Biochemist: What surface does this nanobody cover on its target, a FeoA family protein from Intrasporangium calvum?

The target sequence is: MNLIGLTRRSQPDTQPPAGSDHPSAPTPGSDRSPTLARHPLGSTVVLATPRLGTAAIRRLGELGLRSGTEVVILHRTAGRGRVIATGTTRIALDRATLDAWPAEVAR

The starting nanobody is: DVQLVESGGGLVQPGGSLRLSCAASESIFSGRIMAWYRQGPGEQRELVAVIFPGGNPNYADSVKGRFTISRDNAKNMVYLLMSNLRPEDTAVYYCNRSNREPWGQGTQVTVSS

Folding the sequences together gives this model.
């Protein structure tokens, strides 16, 4: 079980306004759904927005991998990558991309 | 409450075939990706096959070409047709919606020469 969160500005954590009178610096980990690297193999998850540059996000979206897409984490590849599946395709992702990609457990 | 029931396992010779069935409650099944998992003795449960609500399947490499997953959405049923069975396919087989509680009791498949 690993998890924990998803937002920038998100919320079981106690982010007291009282201690910070400015917009906070981004809190590392404050948006903390576990990444695609951390969910168990065989899980179904819903992709959040990856922490990648705009061009990479666009290319992944053209492959059908957008925020809100439900995917299954099928198996590992060499180099600590994973294959994920949508309803239409299978895509191998390297470890760096997996580590940059929050996802929530599907309902 | 019994929400998942697997059946159809048994003892079979190598090269044989079995068809597994999974009856799921509507609350588990409806609109969901469903999958089969298996667990051999002393091993962790591993994904075998998945099927999306629209009927598109995906398979673990070890079973591709030998196993076929299917679903009947009107009956809330998932099936696994297993062909050309091998001793390494020996396991308890489970169906599940997302590798999550609740789990059924599973159905034992034993492939023995």
């Amino acid at each position: 079980m690993n998890l924990i969160g998803l937002t920038r500005r998100s919320q079981p954590d106690t982010q007291p306004p009282a201690g910070s009178d400015h917009p906070s610096a981004p809190t590392p980990g404050s948006d903390r759904s576990p990444t695609l690297a951390r969910h168990p193999l065989g899980s179904t998850v819903v992709l959040a927005t990856p922490r990648l540059g705009t061009a990479a996000i666009r290319r992944l979206g053209e492959l059908g991998l957008r925020s809100g897409t439900e995917v299954v984490i099928l198996h590992r590849t060499a180099g600590r990558g994973r294959v994920i599946a949508t309803g239409t395709t299978r895509i191998a992702l390297d470890r760096a991309t997996l580590d940059a990609w929050p996802a929530e457990v599907a309902r | 409450d019994v929400q998942l029931v697997e059946s159809g396992g048994g003892l079979v010779q190598p090269g044989g075939s079995l068809r597994l069935s999974c009856a799921a409650s509507e609350s588990i099944f409806s609109g969901r990706i469903m999958a089969w998992y298996r667990q051999g003795p002393g091993e962790q449960r591993e994904l075998v096959a998945v099927i999306f609500p629209g009927g598109n399947p995906n398979y673990a490499d070890s079973v591709k070409g030998r196993f076929t997953i299917s679903r009947d959405n009107a009956k809330n049923m998932v099936y696994l047709l297993m062909s050309n069975l091998r001793p390494e396919d020996t396991a308890v087989y489970y169906c599940n919606r997302s590798n999550r509680e609740p789990w059924g009791q599973g159905t034992q498949v034993t492939v023995s020469s």

Structural biologist: It covers several strands and their adjoining loops. All structures and binding effects here are computed rather than measured. Numbering is sequential along each chain, without an antibody scheme, and each mutant is compared with the parent, the best design so far.

Biochemist: The binder's Arg32 touches target Arg107 and hydrogen-bonds to its backbone, Ile33 meets target Thr44, Glu70 and Val72, and Asn58 meets target Leu74 and Arg90. Is binding lost with R32G+I33V+N58G?

Structural biologist: Yes, predicted binding declines, and no reliable pose emerges. Shortening these side chains probably removes useful surface, but no single replacement can be blamed.

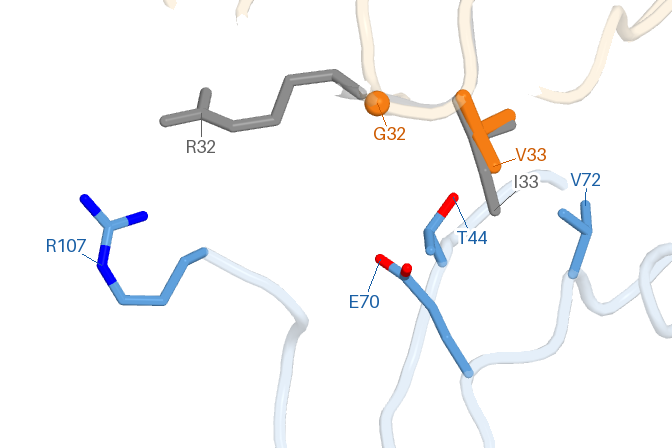
I33V and R32G overlaid on the parent's pose, with old side chains gray, new ones orange, and target Thr44, Glu70, Val72 and Arg107 blue. The close-ups each come from a single predicted structure, whose polar contacts are dashed; the text follows the consensus of the predictions, so the two can differ.

Biochemist: Would N58F alone, in CDR2 beside target Leu74 and Arg90, bind better or worse than the parent?

Structural biologist: Better, by prediction, so it becomes the parent. Phe58 keeps both neighbours and adds target Ala85 and Thr89, and binder Phe52 also reaches Ala85, though binder Arg32 and Asn99 lose some contact. The ring probably covers this partly nonpolar patch better than a small amide.

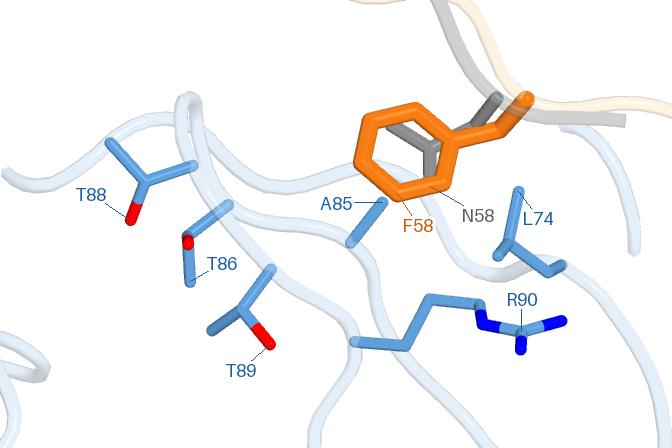
N58F with target Leu74, Ala85, Thr89 and Arg90.

Biochemist: Phe52, also in CDR2, lies against target Val72, Ala85, Thr86 and Gly87. Will the target be bound less tightly after F52L?

Structural biologist: Yes, far less tightly in the prediction, with no dependable placement. Leucine is still hydrophobic, so the ring's broad, flat shape seems to matter.

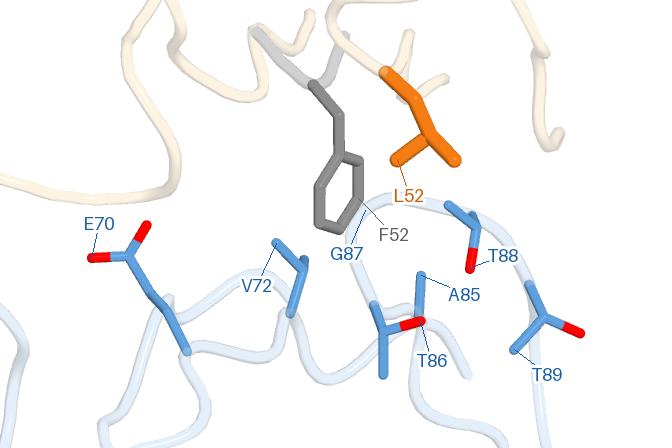
F52L with target Val72, Ala85, Thr86 and Gly87.

Biochemist: CDR2's Asn56 hydrogen-bonds to the backbone of target Gly87. Describe the change in predicted affinity with N56G.

Structural biologist: It falls. Glycine only grazes Gly87, the binder shifts, and its Phe58 leaves target Thr89, although its Asn99 gains contact with target Leu41 and Gly42. The lost hydrogen bond may have steadied the loop.

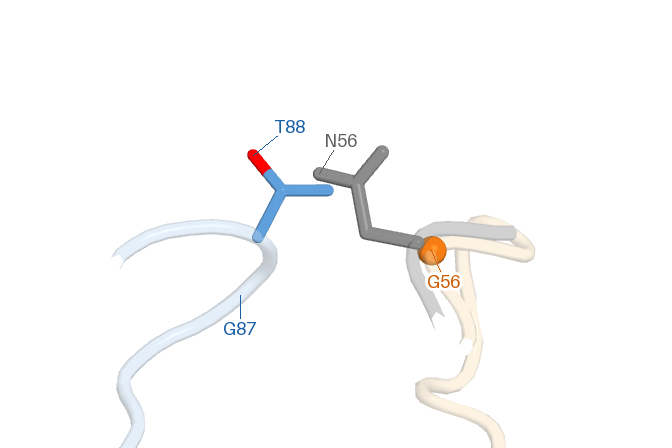
N56G with target Gly87 and Thr88.

Biochemist: The binder's Phe52 and Phe58 share target Ala85, while Ser98 in CDR3 hydrogen-bonds to the backbone of target Ala106. Is binding lost with F52W+F58L+S98R?

Structural biologist: Yes, modelled binding declines. The pose shifts, with Trp52 and Arg98 keeping their predecessors' contacts while Leu58 loses target Ala85 and Thr89. That loss could contribute, but the replacements aren't separated here.

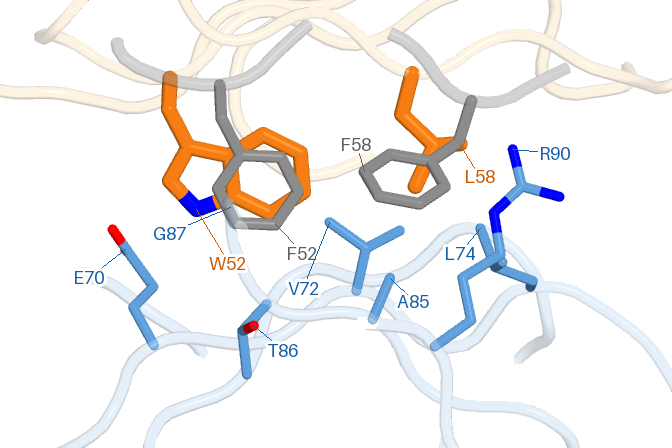
F52W and F58L with target Val72, Leu74, Ala85 and Arg90.

Biochemist: Asn99 in CDR3 only brushes target Pro40 through Ser43. Would N99Y bind better or worse?

Structural biologist: It is predicted to bind better, and is carried forward. Tyr99 rests on target Pro40, while binder Ser98 packs against target Thr44 and gives up its bond to Ala106. Aromatic rings pair well with proline, which plausibly explains the gain.

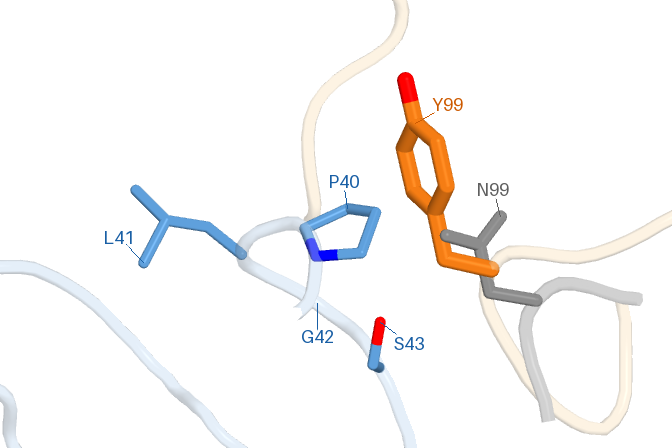
N99Y with target Pro40, Leu41, Gly42 and Ser43.

Biochemist: Next along CDR3, Arg100 touches target Val105 and hydrogen-bonds to the Ala106 backbone. Will the target be bound less tightly after R100E?

Structural biologist: No, about equally tightly by prediction, so the parent stays. Glu100 hydrogen-bonds to target His39 and Ser43 and touches Pro40 and Val105, while binder Arg32 forms a salt bridge with target Glu70. Losing the Ala106 bond and stripping water from a carboxylate may offset these gains.

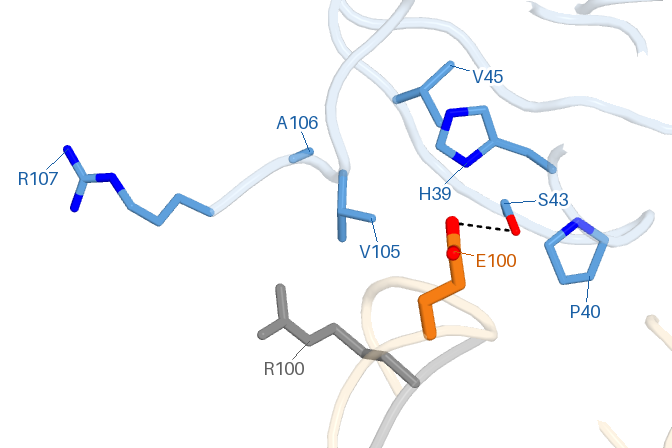
R100E with target His39, Pro40, Ser43, Val105 and Ala106.

Biochemist: The binder's Arg97 and Ser98 both hydrogen-bond to target Thr44, and its Phe52 covers the target's Val72 patch. How does predicted affinity change with F52T+R97L+S98T?

Structural biologist: It falls sharply, leaving no trustworthy pose. Removing the ring could suffice, given F52L, though the CDR3 replacements may contribute.

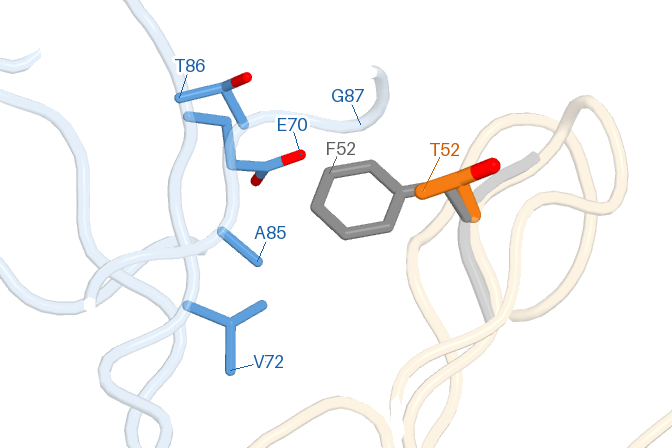
F52T overlaid on the parent's pose, with target Val72, Ala85, Thr86 and Gly87.

Biochemist: Ile33 in CDR1 sits against target Thr44, Glu70 and Val72. Is binding lost with I33L?

Structural biologist: Yes, predicted binding declines steeply. Leu33 keeps Thr44 and Val72 but loses Glu70, which pairs with binder Arg32, and binder Phe58 leaves target Gly87. Isoleucine's branching may fit better, but these modest changes don't explain so large a drop.

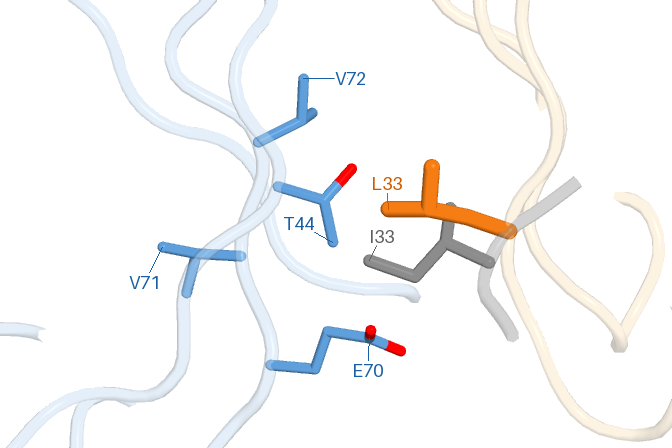
I33L with target Thr44, Glu70 and Val72.

Biochemist: Return to binder Phe52, on the target's Val72 patch, and binder Arg97 and Ser98, at target Thr44. Would F52Y+R97Q+S98R bind better or worse?

Structural biologist: Far worse, as computed, and its placement is uncertain. Tyrosine's hydroxyl might be hard to accommodate, or CDR3 might lose its footing; this mutant cannot distinguish them.

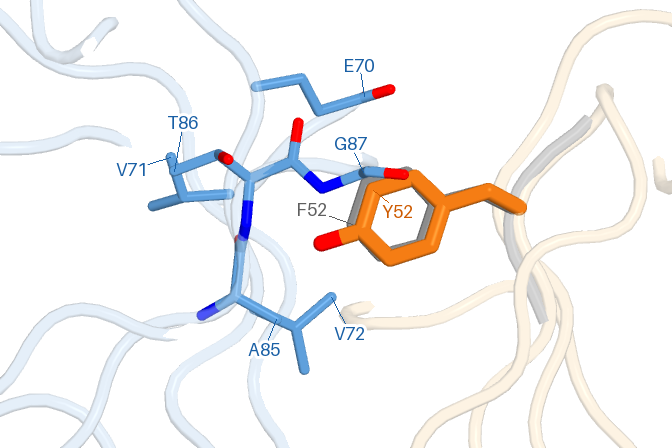
F52Y overlaid on the parent's pose, with target Glu70, Val72, Ala85 and Gly87.

Biochemist: Binder Phe58 now contacts target Leu74, Ala85, Gly87, Thr89 and Arg90. Will the target be bound less tightly after F58L?

Structural biologist: Yes, less tightly in the model. Leu58 retains only Leu74, and the binder's framework Leu47 loses touch with that same residue. Leucine apparently cannot span the patch as the ring does.

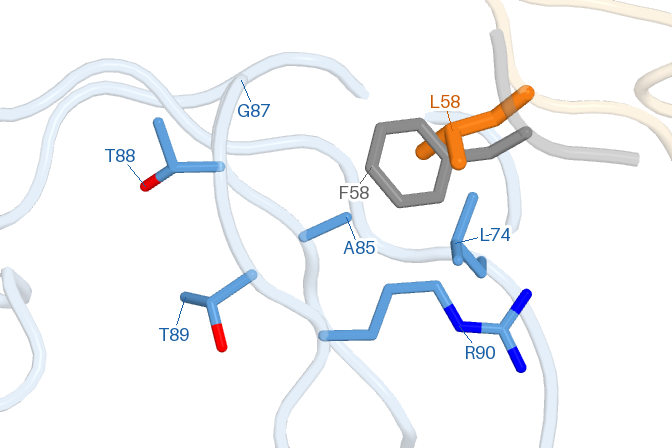
F58L with target Leu74, Ala85, Gly87, Thr89 and Arg90.

Biochemist: F52L+F58T+S98L replaces both rings around target Ala85 and the serine bonded to target Thr44. Describe the change in predicted affinity.

Structural biologist: It drops a long way, with no convincing pose. That agrees with the cost of removing either ring alone, and leaves the effect of Leu98 unknown.

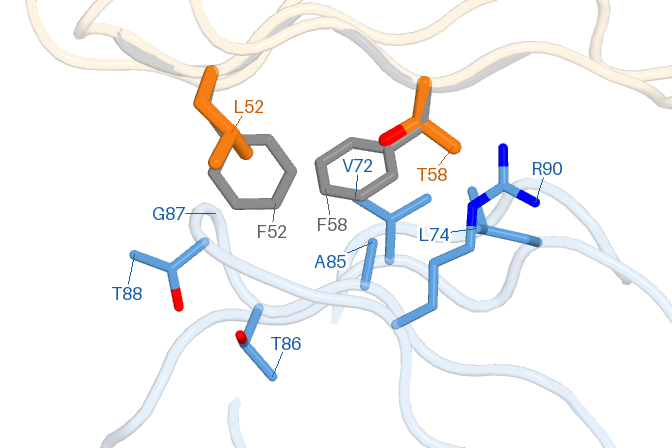
F58T and F52L overlaid on the parent's pose, with target Val72, Leu74, Ala85 and Arg90.

Biochemist: Is binding lost with F58N, which restores asparagine where the ring spans target Leu74, Ala85 and their neighbours?

Structural biologist: Yes, computed binding declines. Asn58 touches target Leu74 and hydrogen-bonds to Arg90, but loses Ala85, Gly87 and Thr89. The polar bond seems a poor exchange for broad packing.

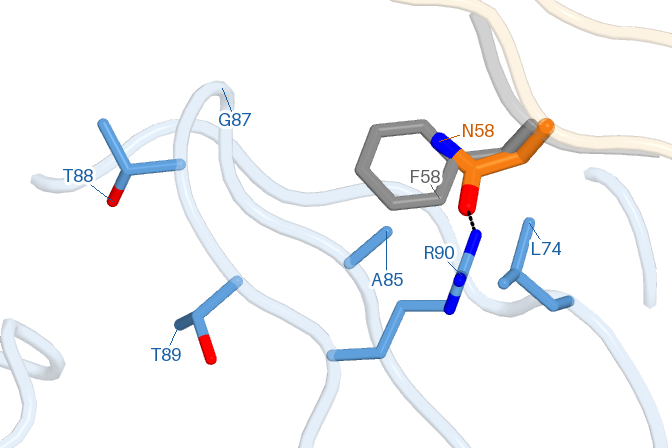
F58N with target Leu74, Ala85, Gly87, Thr89 and Arg90.

Biochemist: Val50 in CDR2 touches target Val72. Would V50R bind better or worse than the parent?

Structural biologist: Much worse, the prediction says, and no pose is credible. A long, charged side chain probably fits badly into a small hydrophobic contact.

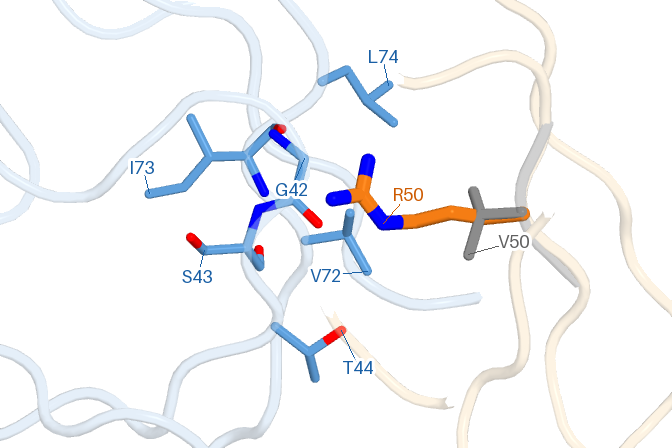
V50R overlaid on the parent's pose, with target Thr44, Val72 and Leu74.

Biochemist: CDR1's Ile28 has no steady target contact, binder Ser98 bonds to target Thr44, and binder Arg100 meets target Val105 and Ala106. Will the target be bound less tightly after I28F+S98N+R100E?

Structural biologist: No, more tightly by prediction, making this the parent. Asn98 hydrogen-bonds to the backbones of target Thr44 and Ala106. Glu100 bonds to target Ser43 and touches Pro40 and Val105, while Phe28 makes no steady contact. Binder Tyr99 gains target Gly42, though Arg97 loses its bond to target Thr44 and Phe58 leaves target Gly87. Since R100E alone is about neutral, the Asn98 bridge is a plausible cause, but the credit belongs to the combination.

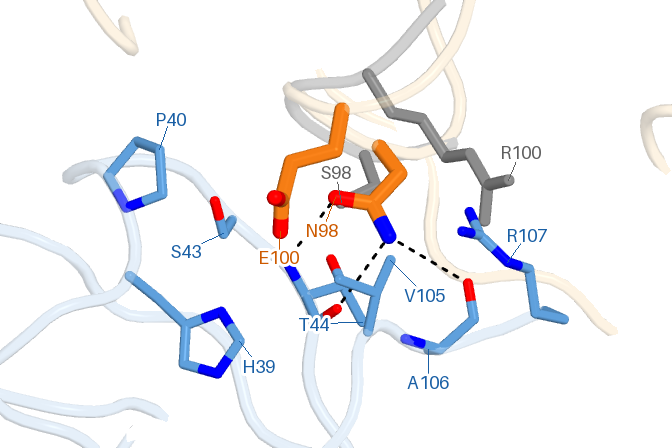
R100E and S98N with target Pro40, Ser43, Thr44, Val105 and Ala106.

Biochemist: In this parent, Ile33 meets target Glu70 and Val72, Asn56 bonds to target Gly87, and Phe58 covers the target's Leu74 patch. What happens to predicted affinity with I33G+N56L+F58L?

Structural biologist: It falls greatly, and the binder cannot be placed reliably. Each position is sensitive alone, so losses of packing and hydrogen bonding probably combine.

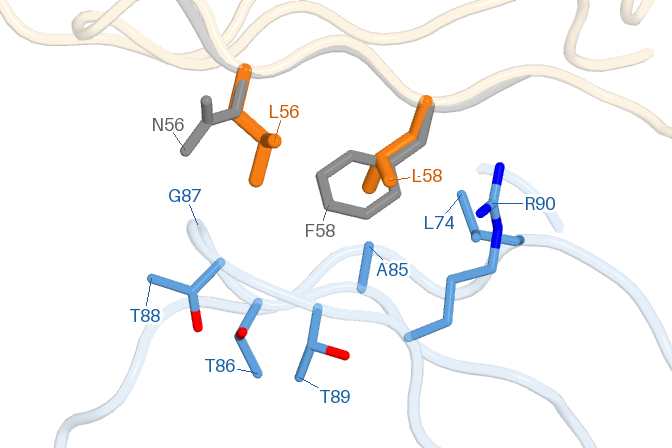
F58L and N56L overlaid on the parent's pose, with target Leu74, Ala85, Gly87 and Arg90.

Biochemist: CDR1's Arg32 hydrogen-bonds to the backbone of target Arg107. Is binding lost with R32Y?

Structural biologist: Yes, predicted binding declines severely, without a clear pose to inspect. Tyrosine may be unable to reproduce arginine's flexible reach and positively charged hydrogen-bond donors.

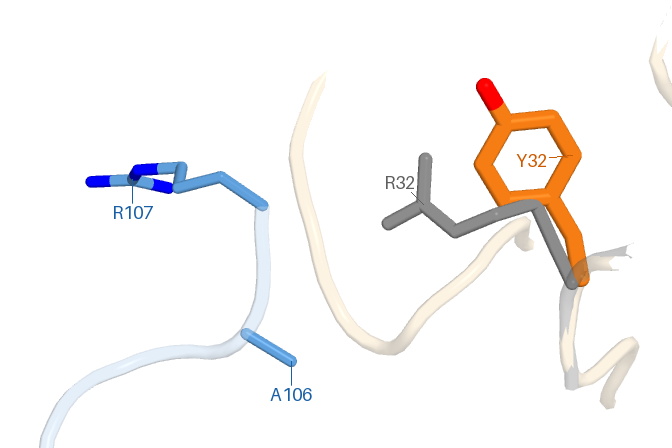
R32Y overlaid on the parent's pose, with target Ala106 and Arg107.

Biochemist: Would R32D, at that same contact with target Arg107, bind better or worse?

Structural biologist: Far worse in the prediction, again with an uncertain pose. An acid might seem suited to a target arginine, but the parent's bond is to the backbone. Aspartate is short and lacks a side-chain donor, so it probably cannot substitute.

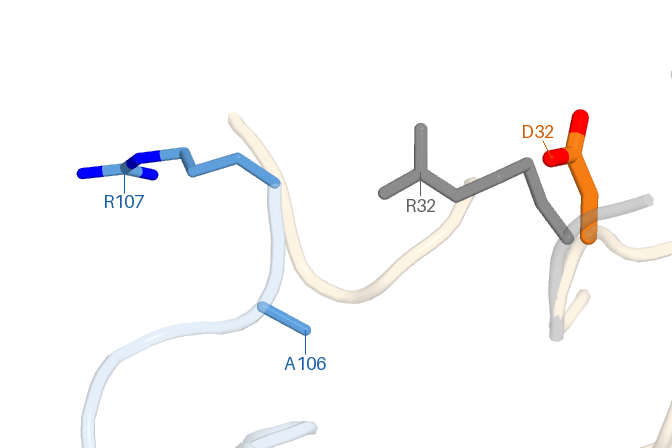
R32D overlaid on the parent's pose, with target Ala106 and Arg107.

Biochemist: Which design is best overall?

Structural biologist: The one carrying I28F+N58F+S98N+N99Y+R100E. It is predicted to bind far better than the start, with a confidently modelled interface.

Its sequence is: DVQLVESGGGLVQPGGSLRLSCAASESFFSGRIMAWYRQGPGEQRELVAVIFPGGNPFYADSVKGRFTISRDNAKNMVYLLMSNLRPEDTAVYYCNRNYEEPWGQGTQVTVSS

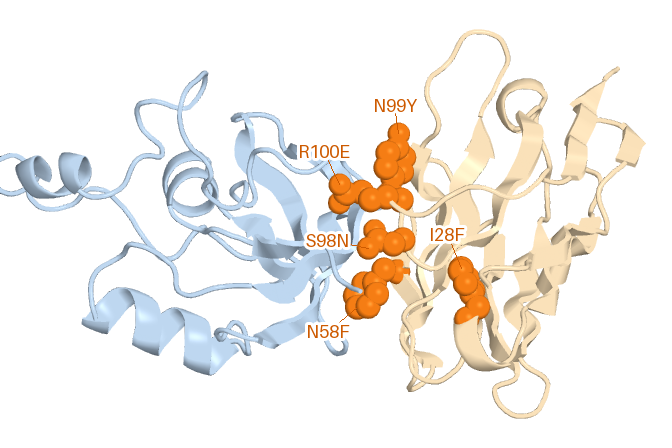
The whole final complex, with the target pale blue, the binder pale orange and side chains that differ from the start as orange spheres.

Biochemist: What does this target want from a binder?

Structural biologist: The predictions favor phenylalanines at binder positions 52 and 58, spread over target Val72, Leu74, Ala85 and the adjoining loop. Beside them, they favor the compact, branched Ile33 and Val50 on target Val72, and in CDR3 an aromatic Tyr99 against target Pro40.

Around that packing, they favor side chains that hydrogen-bond to the target's backbone: Arg32 to target Arg107, Asn56 to target Gly87, and possibly Asn98 to target Thr44 and Ala106. Asn98 is supported only together with Phe28 and Glu100, and position 100 accepts either arginine or glutamate.

They argue against shrinking either CDR2 ring, putting a bulky charge at 50, removing the side chain at 56, or exchanging Arg32 for tyrosine or aspartate. Even leucine for Ile33 carries a large predicted cost, so shape appears to matter along with hydrophobicity.